Minibinder mutations against a bacterial FMN-binding domain protein

The binder covers an exposed strand of this bacterial FMN-binding domain protein, together with a neighbouring patch where a short helix meets the face of the sheet. The strand offers backbone hydrogen bonds, while the patch is largely nonpolar, with charged residues around its rim. All structures and effects on binding here are computational calls, based on how a model judges the interface, and none is measured.

Target sequence: MRYAGLLLLVCGWMLAPAGRAQDQVFLTPEEALAEVFPEGRYFQHDTLRFSPEELEAAKQALRRTEPLDSMLVVTRVYNAEGQFLGYAVITEELGKHRPITFIVGVRPDFSVEKVAVMVYRESHGGQVRLPRFLYQYRGKTLRDPIQTHRDIVNVSGATISVNSLNRGIKKVLYFVTTHYQKHPPQLTYHPN

Starting binder, 93 residues: DRERLERLLEDLERSLPRLERMLERRRSAPDADAPHARRAIEALREMIARVRSALARGGAGADEARAIYLAGLNHLAVLGPPRGIYVGDTDVR

Modelled complex:
């Protein structure tokens, strides 16, 4: 006696949305890294860990009260010829209510190469992802204000998100600059 | 923030078979990239274990969960299509 197996495992997975209704994923982590360093071939992670004293010094230098994580993962990026291209950091800052996830590419001279928004989780202010806004950060360093209504032109209806990006970009510049000035990276990667 | 750690875990676990196939392809070529592929697989497994541990602890601190989430995103960034090669991790204090 044989039972005819009712096979049909239904495709329930298709009913789940890719994300929450207000979450907009613009770039995956892979796409984000390629966006800021398209010539990247070899990647070295450095996990930077900060003491409470270092975090307090950073808050004072950045003139911020918002929390700072005690750990930052930095990706050192090298091209196919093994030449150092710079640093990539995926990070986030709180927007109005939810975090904005973005990548900062930093040149070997500690200036911004490129910024790209990866995930935006607010109903308003998503215009901060547009390339014509984000290119303003190119070439900025810690010596620049990176401040709305000074050297960063605001986007109407997005001031909180612009301020959050400014804060996060300055954070990345601060930690990358202060660490790697003391601990210069290898400028050449030799795969063999 | 359990939900985004769970999605991160799914993405990390999905990447593992891809890296294993890349390692298999490199076995038929000069061995230049095979050590890097093995290190990438080891790093991915460690990251998966770290995310699983954080989920099991029930979010044992918002700051730790965020740090693990962001570390996971940085790992995913280098584990994509066979353009990039992860060469290692340095833990700096």
């Amino acid at each position: 006696m044989r039972y005819a197996g009712l096979l049909l495992l239904v495709c329930g997975w298709m009913l789940a949305p890719a994300g929450r209704a207000q979450d907009q994923v613009f770039l995956t982590p892979e796409e984000a890294l390629a966006e800021v360093f398209p010539e990247g071939r070899y990647f070295q992670h450095d996990t930077l860990r900060f003491s409470p004293e270092e975090l307090e010094a950073a808050k004072q230098a950045l003139r911020r009260t918002e929390p700072l994580d005690s750990m930052l993962v930095v990706t050192r990026v090298y091209n196919a010829e093994g030449q150092f291209l710079g640093y990539a950091v995926i990070t986030e800052e709180l927007g109005k209510h939810r975090p904005i996830t973005f990548i900062v590419g930093v040149r070997p001279d500690f200036s911004v190469e490129k910024v790209a928004v990866m995930v935006y989780r607010e109903s308003h202010g998503g215009q901060v992802r547009l390339p014509r806004f984000l290119y303003q950060y190119r070439g900025k360093t810690l010596r620049d204000p990176i401040q709305t209504h000074r050297d960063i032109v605001n986007v109407s209806g997005a001031t909180i998100s612009v301020n959050s990006l400014n804060r996060g970009i300055k954070k990345v510049l601060y930690f990358v600059t202060t660490h790697y000035q003391k601990h210069p990276p290898q400028l050449t990667y030799h795969p063999n | 923030d359990r939900e985004r750690l769970e999605r991160l875990l799914e993405d990390l676990e999905r990447s593992l078979p891809r890296l294993e196939r890349m390692l298999e392809r490199r076995r038929s070529a000069p061995d230049a990239d095979a050590p890097h592929a093995r290190r990438a697989i080891e790093a991915l497994r460690e990251m998966i274990a770290r995310v699983r541990s954080a989920l099991a602890r029930g979010g044992a601190g918002a700051d730790e969960a965020r740090a693990i989430y962001l570390a996971g995103l940085n790992h995913l960034a280098v584990l994509g299509p066979p353009r990039g090669i992860y060469v290692g991790d340095t833990d700096v204090r």

The binder's third helix lies on the patch, and its C-terminal tail pairs with the target strand from R41 to R49. Mutations are always in the binder. Each variant is made from, and compared with, the parent sequence, meaning the best design up to that point.

The first variant is R4H+A32T+V78Y+G80Q. Binder R4 forms a salt bridge with target E92, V78 rests on target F43, and A32 and G80 graze target N192 and E30. Introducing these mutations sharply decreases predicted affinity. The binder shifts, H4 lies against target P99 without the salt bridge, Y78 spreads over target L33, F43 and H45, and Q80 meets target E30. Binder L73 also leaves target P29. The bulky tyrosine may displace the helix, though no mutation is isolated.

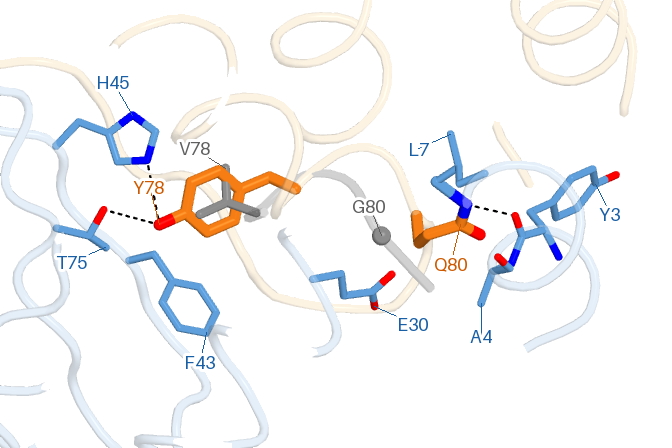
V78Y+G80Q near target E30, F43 and H45, with old side chains gray, new ones orange and target residues blue. The close-ups each come from a single predicted structure, whose polar contacts are dashed; the discussion ignores those that don't recur across predictions.

In L76K+P82W+R83W+T90Y, binder L76 starts out against target P29, while T90 hydrogen-bonds to target Q44 and pairs with the backbone of H45 and T47. P82 and R83, in a loop, contribute little contact. With these mutations, the binder is expected to bind far less tightly. The model finds no reliable placement for it, so new contacts cannot be read. A charge on the nonpolar patch and the added aromatic bulk are both plausible causes.

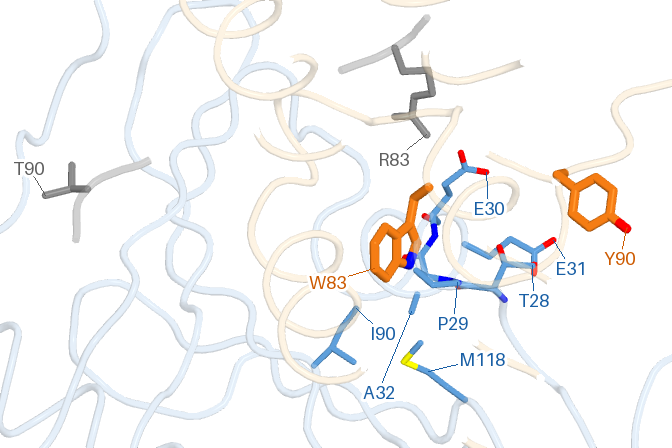
R83W+T90Y laid onto the parent pose, near target P29, E30, I90 and M118.

H75L replaces a third-helix histidine that leans on target H45. Predicted affinity improves, and this variant becomes the parent sequence. The leucine only brushes H45, but binder Y69 gains a hydrogen bond to target R121, V87 reaches target F43, and D89 bonds to the backbone of target T47. Leucine favors helices, so it may help by settling the helix and adjacent tail.

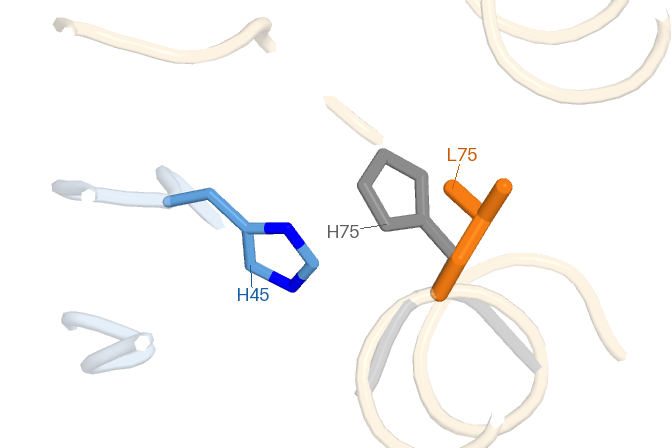
H75L beside target H45.

N74Q lengthens a third-helix side chain that sits on target V73 and I90 and hydrogen-bonds to the I90 backbone. Modelled target engagement is comparable to that of the parent sequence, which is retained. Glutamine reaches further, adding hydrogen bonds to target T75 and the backbone of V73 and A88. The extra bonds may only offset the cost of burying and ordering a longer polar side chain.

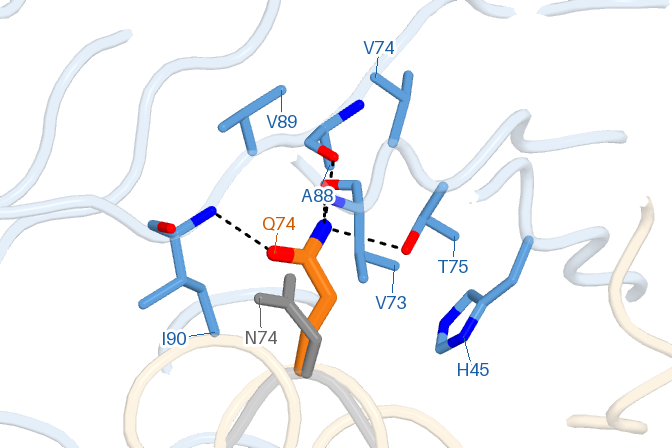
N74Q among target V73, T75, A88, V89 and I90.

L70F+N74Q+L75V+L76I alters the third helix more widely. Binder L70 lies on target T91 and E92, N74 on V73 and I90, L75 beside H45, and L76 on P29. Predicted affinity following these mutations turns out much lower. The pose moves, none of the new residues holds a steady contact, and the salt bridge from binder R4 to target E92 disappears. Since N74Q is tolerated alone, the larger phenylalanine or the β-branched valine and isoleucine, which suit helices less well than leucine, are likelier causes.

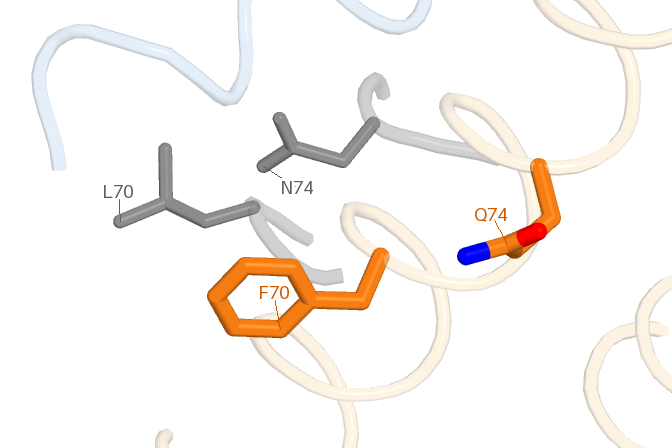
N74Q+L70F with the old binder laid onto the new pose and no target residue close enough to draw.

A54V changes a second-helix residue with no lasting target contact. Per the model, it probably leaves recognition of the target intact, and the parent sequence stays. Valine makes no contact either. Elsewhere, binder R7 gains a salt bridge to target D23 and T90 loses its bond to target Q44, with no evident net effect.

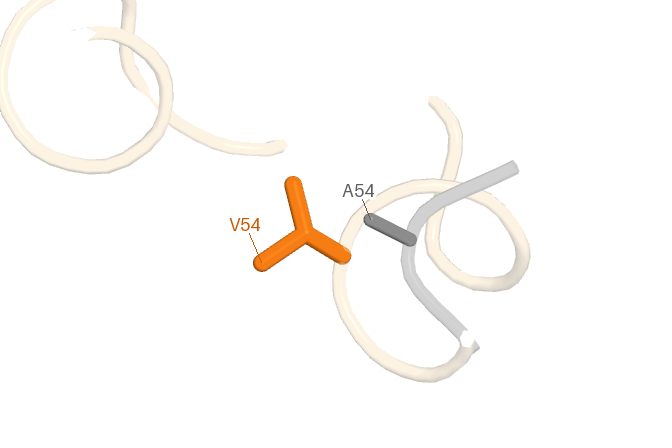
A54V, with no target residue close enough to draw.

A32R+N74Q+P81N+G84A combines the mutation over target V73 and I90 with changes in the binder's loops. A32 and P81 make no steady contact, and G84 skims target R41 and F43. Introducing this set increases predicted affinity, and all four mutations pass into the parent sequence. Q74 again bonds to target T75 and the backbone of V73, A88 and I90. A84 settles on target F43, R32 and N81 graze target N192 and E30, and binder R83 gains a backbone hydrogen bond to target R41. Alanine may stiffen the loop while covering the aromatic ring. However, N74Q alone is neutral and the others are untested singly, so the credit belongs to the set.

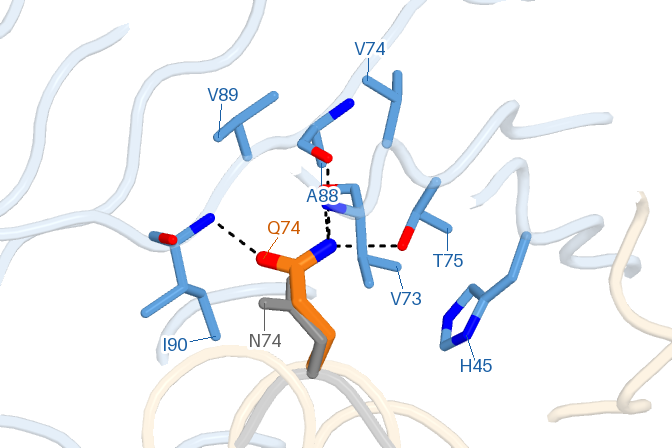
N74Q with target V73, T75, A88, V89 and I90.

R50E reverses a second-helix charge that sits close to the similarly charged target R49. With R50E, the binder is expected to bind about as tightly, so the parent sequence stands. The repulsive pairing goes, but glutamate forms no steady contact in its place. Water probably screens the charges at this edge.

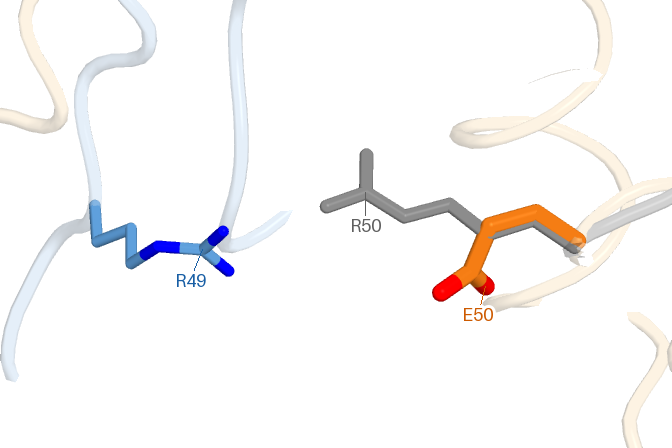
R50E near target R49.

L75M+V78P+I85Y+V92K spans helix and tail. Binder L75 and V78 lie on target H45 and F43, while I85 and V92 pair with the target strand and touch R41 and Y42, and L48 and H179, respectively. Predicted affinity is severely compromised. The backbone pairing survives and M75 still meets H45, but K92 comes near the positive target R76, and binder L76 loses target P29. P78 touches target L33, F43 and H45, yet proline lacks the amide hydrogen a helix needs. Helix distortion and charge repulsion could each contribute.

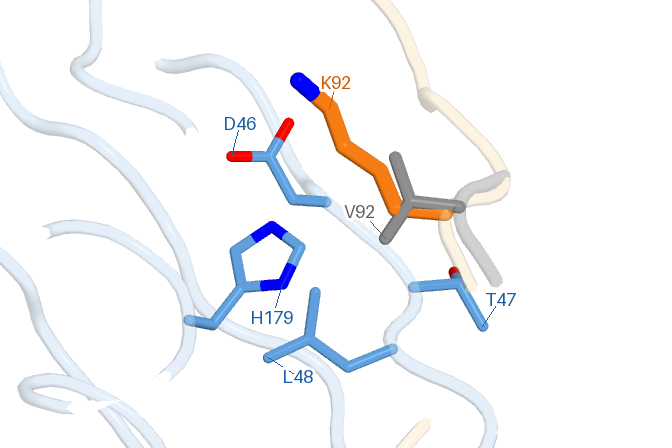
V92K with target D46, T47, L48 and H179.

A77Y enlarges a third-helix residue nestled against target P29 and L33. Modelled target engagement is reduced relative to the parent sequence. Tyrosine extends to target I90 and I103, but binder L70 loses I90 and L73 loses P29. The ring apparently gains its own contacts by prising its neighbours away, which suggests that this spot suits a small residue.

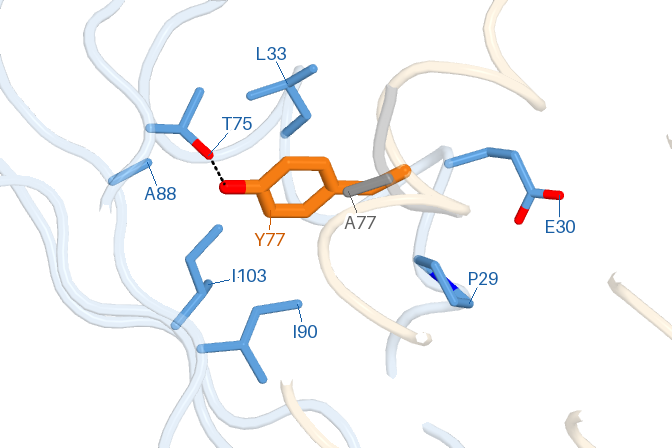
A77Y among target P29, L33, I90 and I103.

D63S removes a negative charge from the third helix, where it just reaches target D69. Predicted affinity following D63S turns out essentially unchanged, and the mutation is not kept. Serine hydrogen-bonds to D69, a better chemical match than a second carboxylate, but such a peripheral bond probably gains little over one to water.

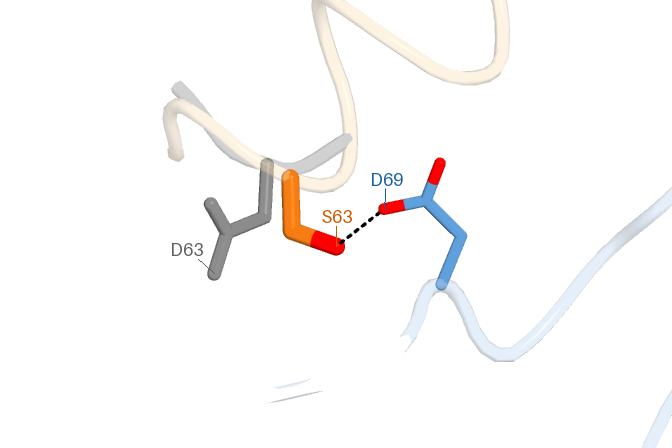
D63S beside target D69.

D89S shortens a tail residue that rests on target H45 and hydrogen-bonds to T47, including its backbone. Per the model, recognition of the target probably remains as it was, and D89 stays. Serine gives up those bonds and only skims target Q44, H45 and T47. The surrounding backbone pairing seems sufficient to hold the tail.

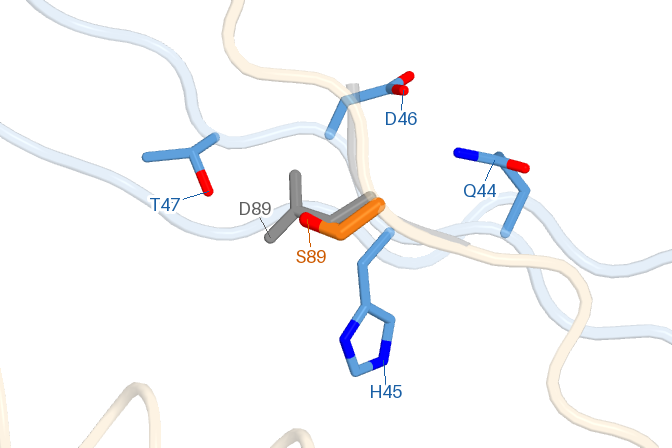
D89S along target Q44, H45, D46 and T47.

Q74R replaces the glutamine that bonds to target T75 and the backbone of V73, A88 and I90. Introducing Q74R decreases predicted affinity. Arginine still lies on V73 and I90, but of those hydrogen bonds it keeps only the one to I90. Asparagine does about as well as glutamine without the extra bonds, so the likelier problem is fitting a long, charged group into a site that suits a neutral amide.

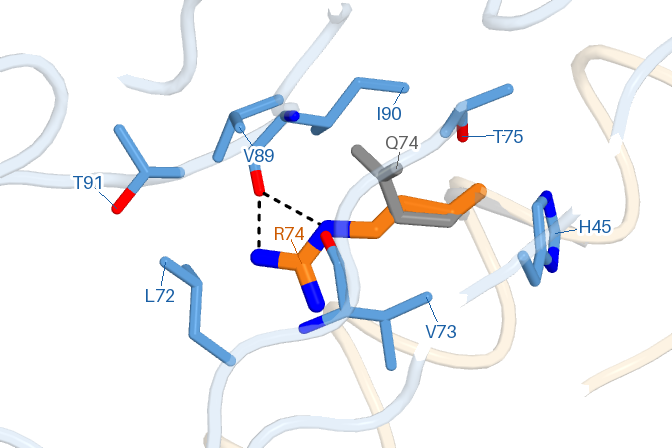
Q74R among target V73, T75, V89 and I90.

In R7D+R66E+L73Y+T90Y, binder R7 and R66 begin in salt bridges with target D23 and D69. L73 lies on target P29 and I90, and T90 pairs with the target strand. With these mutations, the binder is expected to bind much less tightly. No dependable pose emerges. The charge reversals would set acids against acids, and the tyrosines may crowd the interface. T90Y appears in both variants that lack a pose, but is never tested alone.

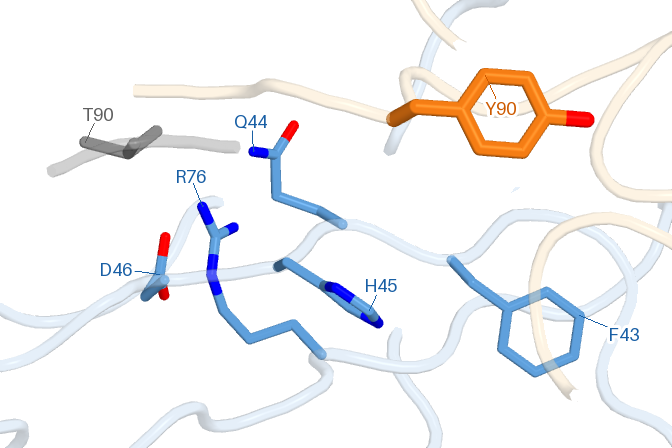
T90Y laid onto the parent pose, near target Q44, H45 and D46.

V92H changes a tail residue that pairs with the backbone of target T47 and R49 and touches L48 and H179. Predicted affinity is essentially unaltered, and the parent sequence keeps its valine. Histidine preserves these contacts and adds one with target D46, suggesting that the backbone matters more here than the exact side chain.

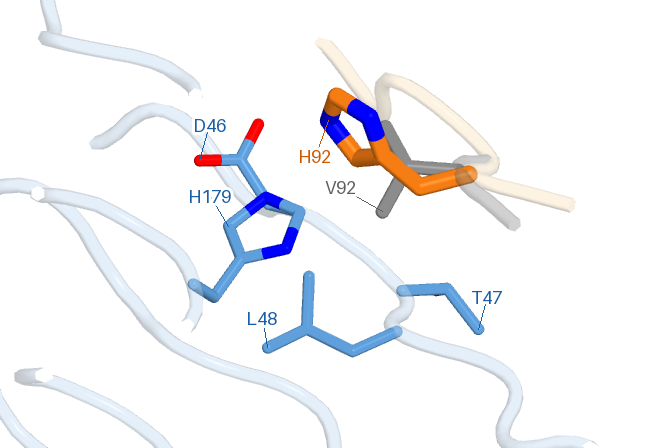
V92H with target D46, T47, L48 and H179.

R83G strips the side chain from a loop residue whose backbone hydrogen-bonds to target R41. Modelled target engagement is on a par with the parent sequence, which remains in place. Glycine makes the same bond, so the arginine side chain appears dispensable. The salt bridge from binder R7 to target D23 also drops out at no apparent cost.

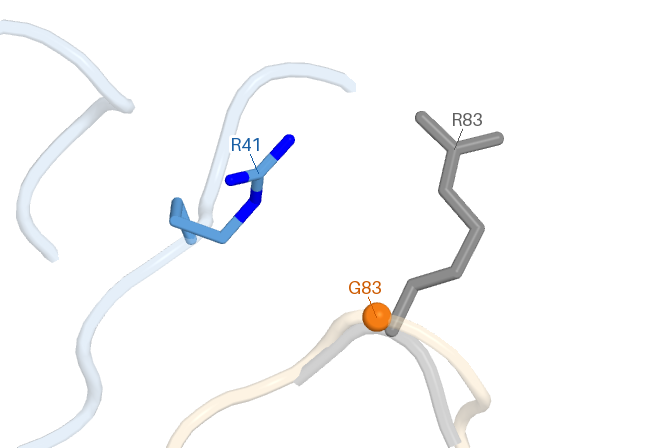
R83G beside target R41.

V78R puts a long, charged side chain where the binder's valine covers target F43. Predicted affinity following V78R turns out far lower. Arginine touches target F43 and H45, while binder V87 loses target Y42. Burying a charge where helix and tail meet is probably costly. The poor variants containing tyrosine or proline here also fit a preference for a compact, nonpolar residue that leaves the helix intact, although both carry other mutations.

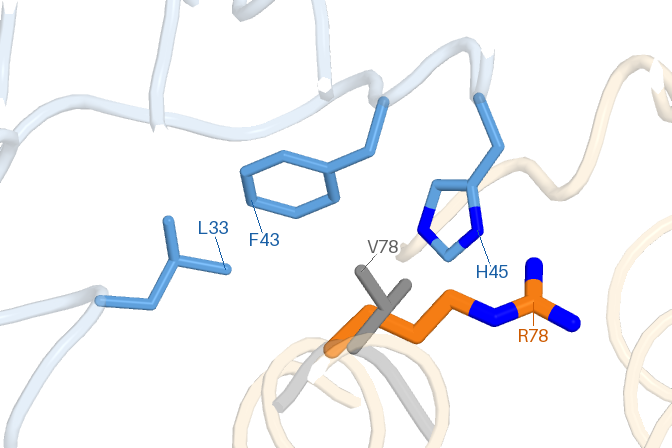
V78R with target L33, F43 and H45.

The best design overall carries A32R+N74Q+H75L+P81N+G84A. Its interface is modelled with confidence, and it is predicted to bind far better than the starting binder.

Final sequence: DRERLERLLEDLERSLPRLERMLERRRSAPDRDAPHARRAIEALREMIARVRSALARGGAGADEARAIYLAGLQLLAVLGNPRAIYVGDTDVR

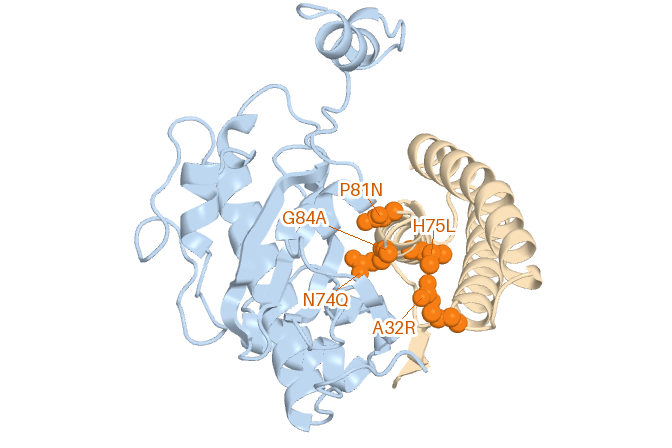
The whole final complex, with the target pale blue, the binder pale orange and side chains that differ from the start as orange spheres.

The predictions favor a binder that pairs an extended tail with the target strand and seats a helix closely beside it. Binder I85, V87, G88, T90 and V92 supply the backbone pairing, and the side chains at 83, 89 and 92 have some freedom. On the helix, the favored arrangement has leucines at 70, 73 and 76 over the patch running from target P29 to I90 and E92, a small alanine at 77, and a compact valine at 78 on target F43. Position 74 suits a neutral amide that can bond to the target backbone, with glutamine present in the best design alongside the loop mutations. Position 75 does better with leucine than histidine.

At the rim, the best design keeps binder R4 and R66 opposite target E92 and D69, while removing like charges at 50 and 63 brings no predicted gain. The clearest things to avoid are arginine at 74 or 78 and a large ring at 77. Proline in the contact helix, reversed salt bridges and tyrosine at 90 are also suspect, though the evidence comes only from combined mutations.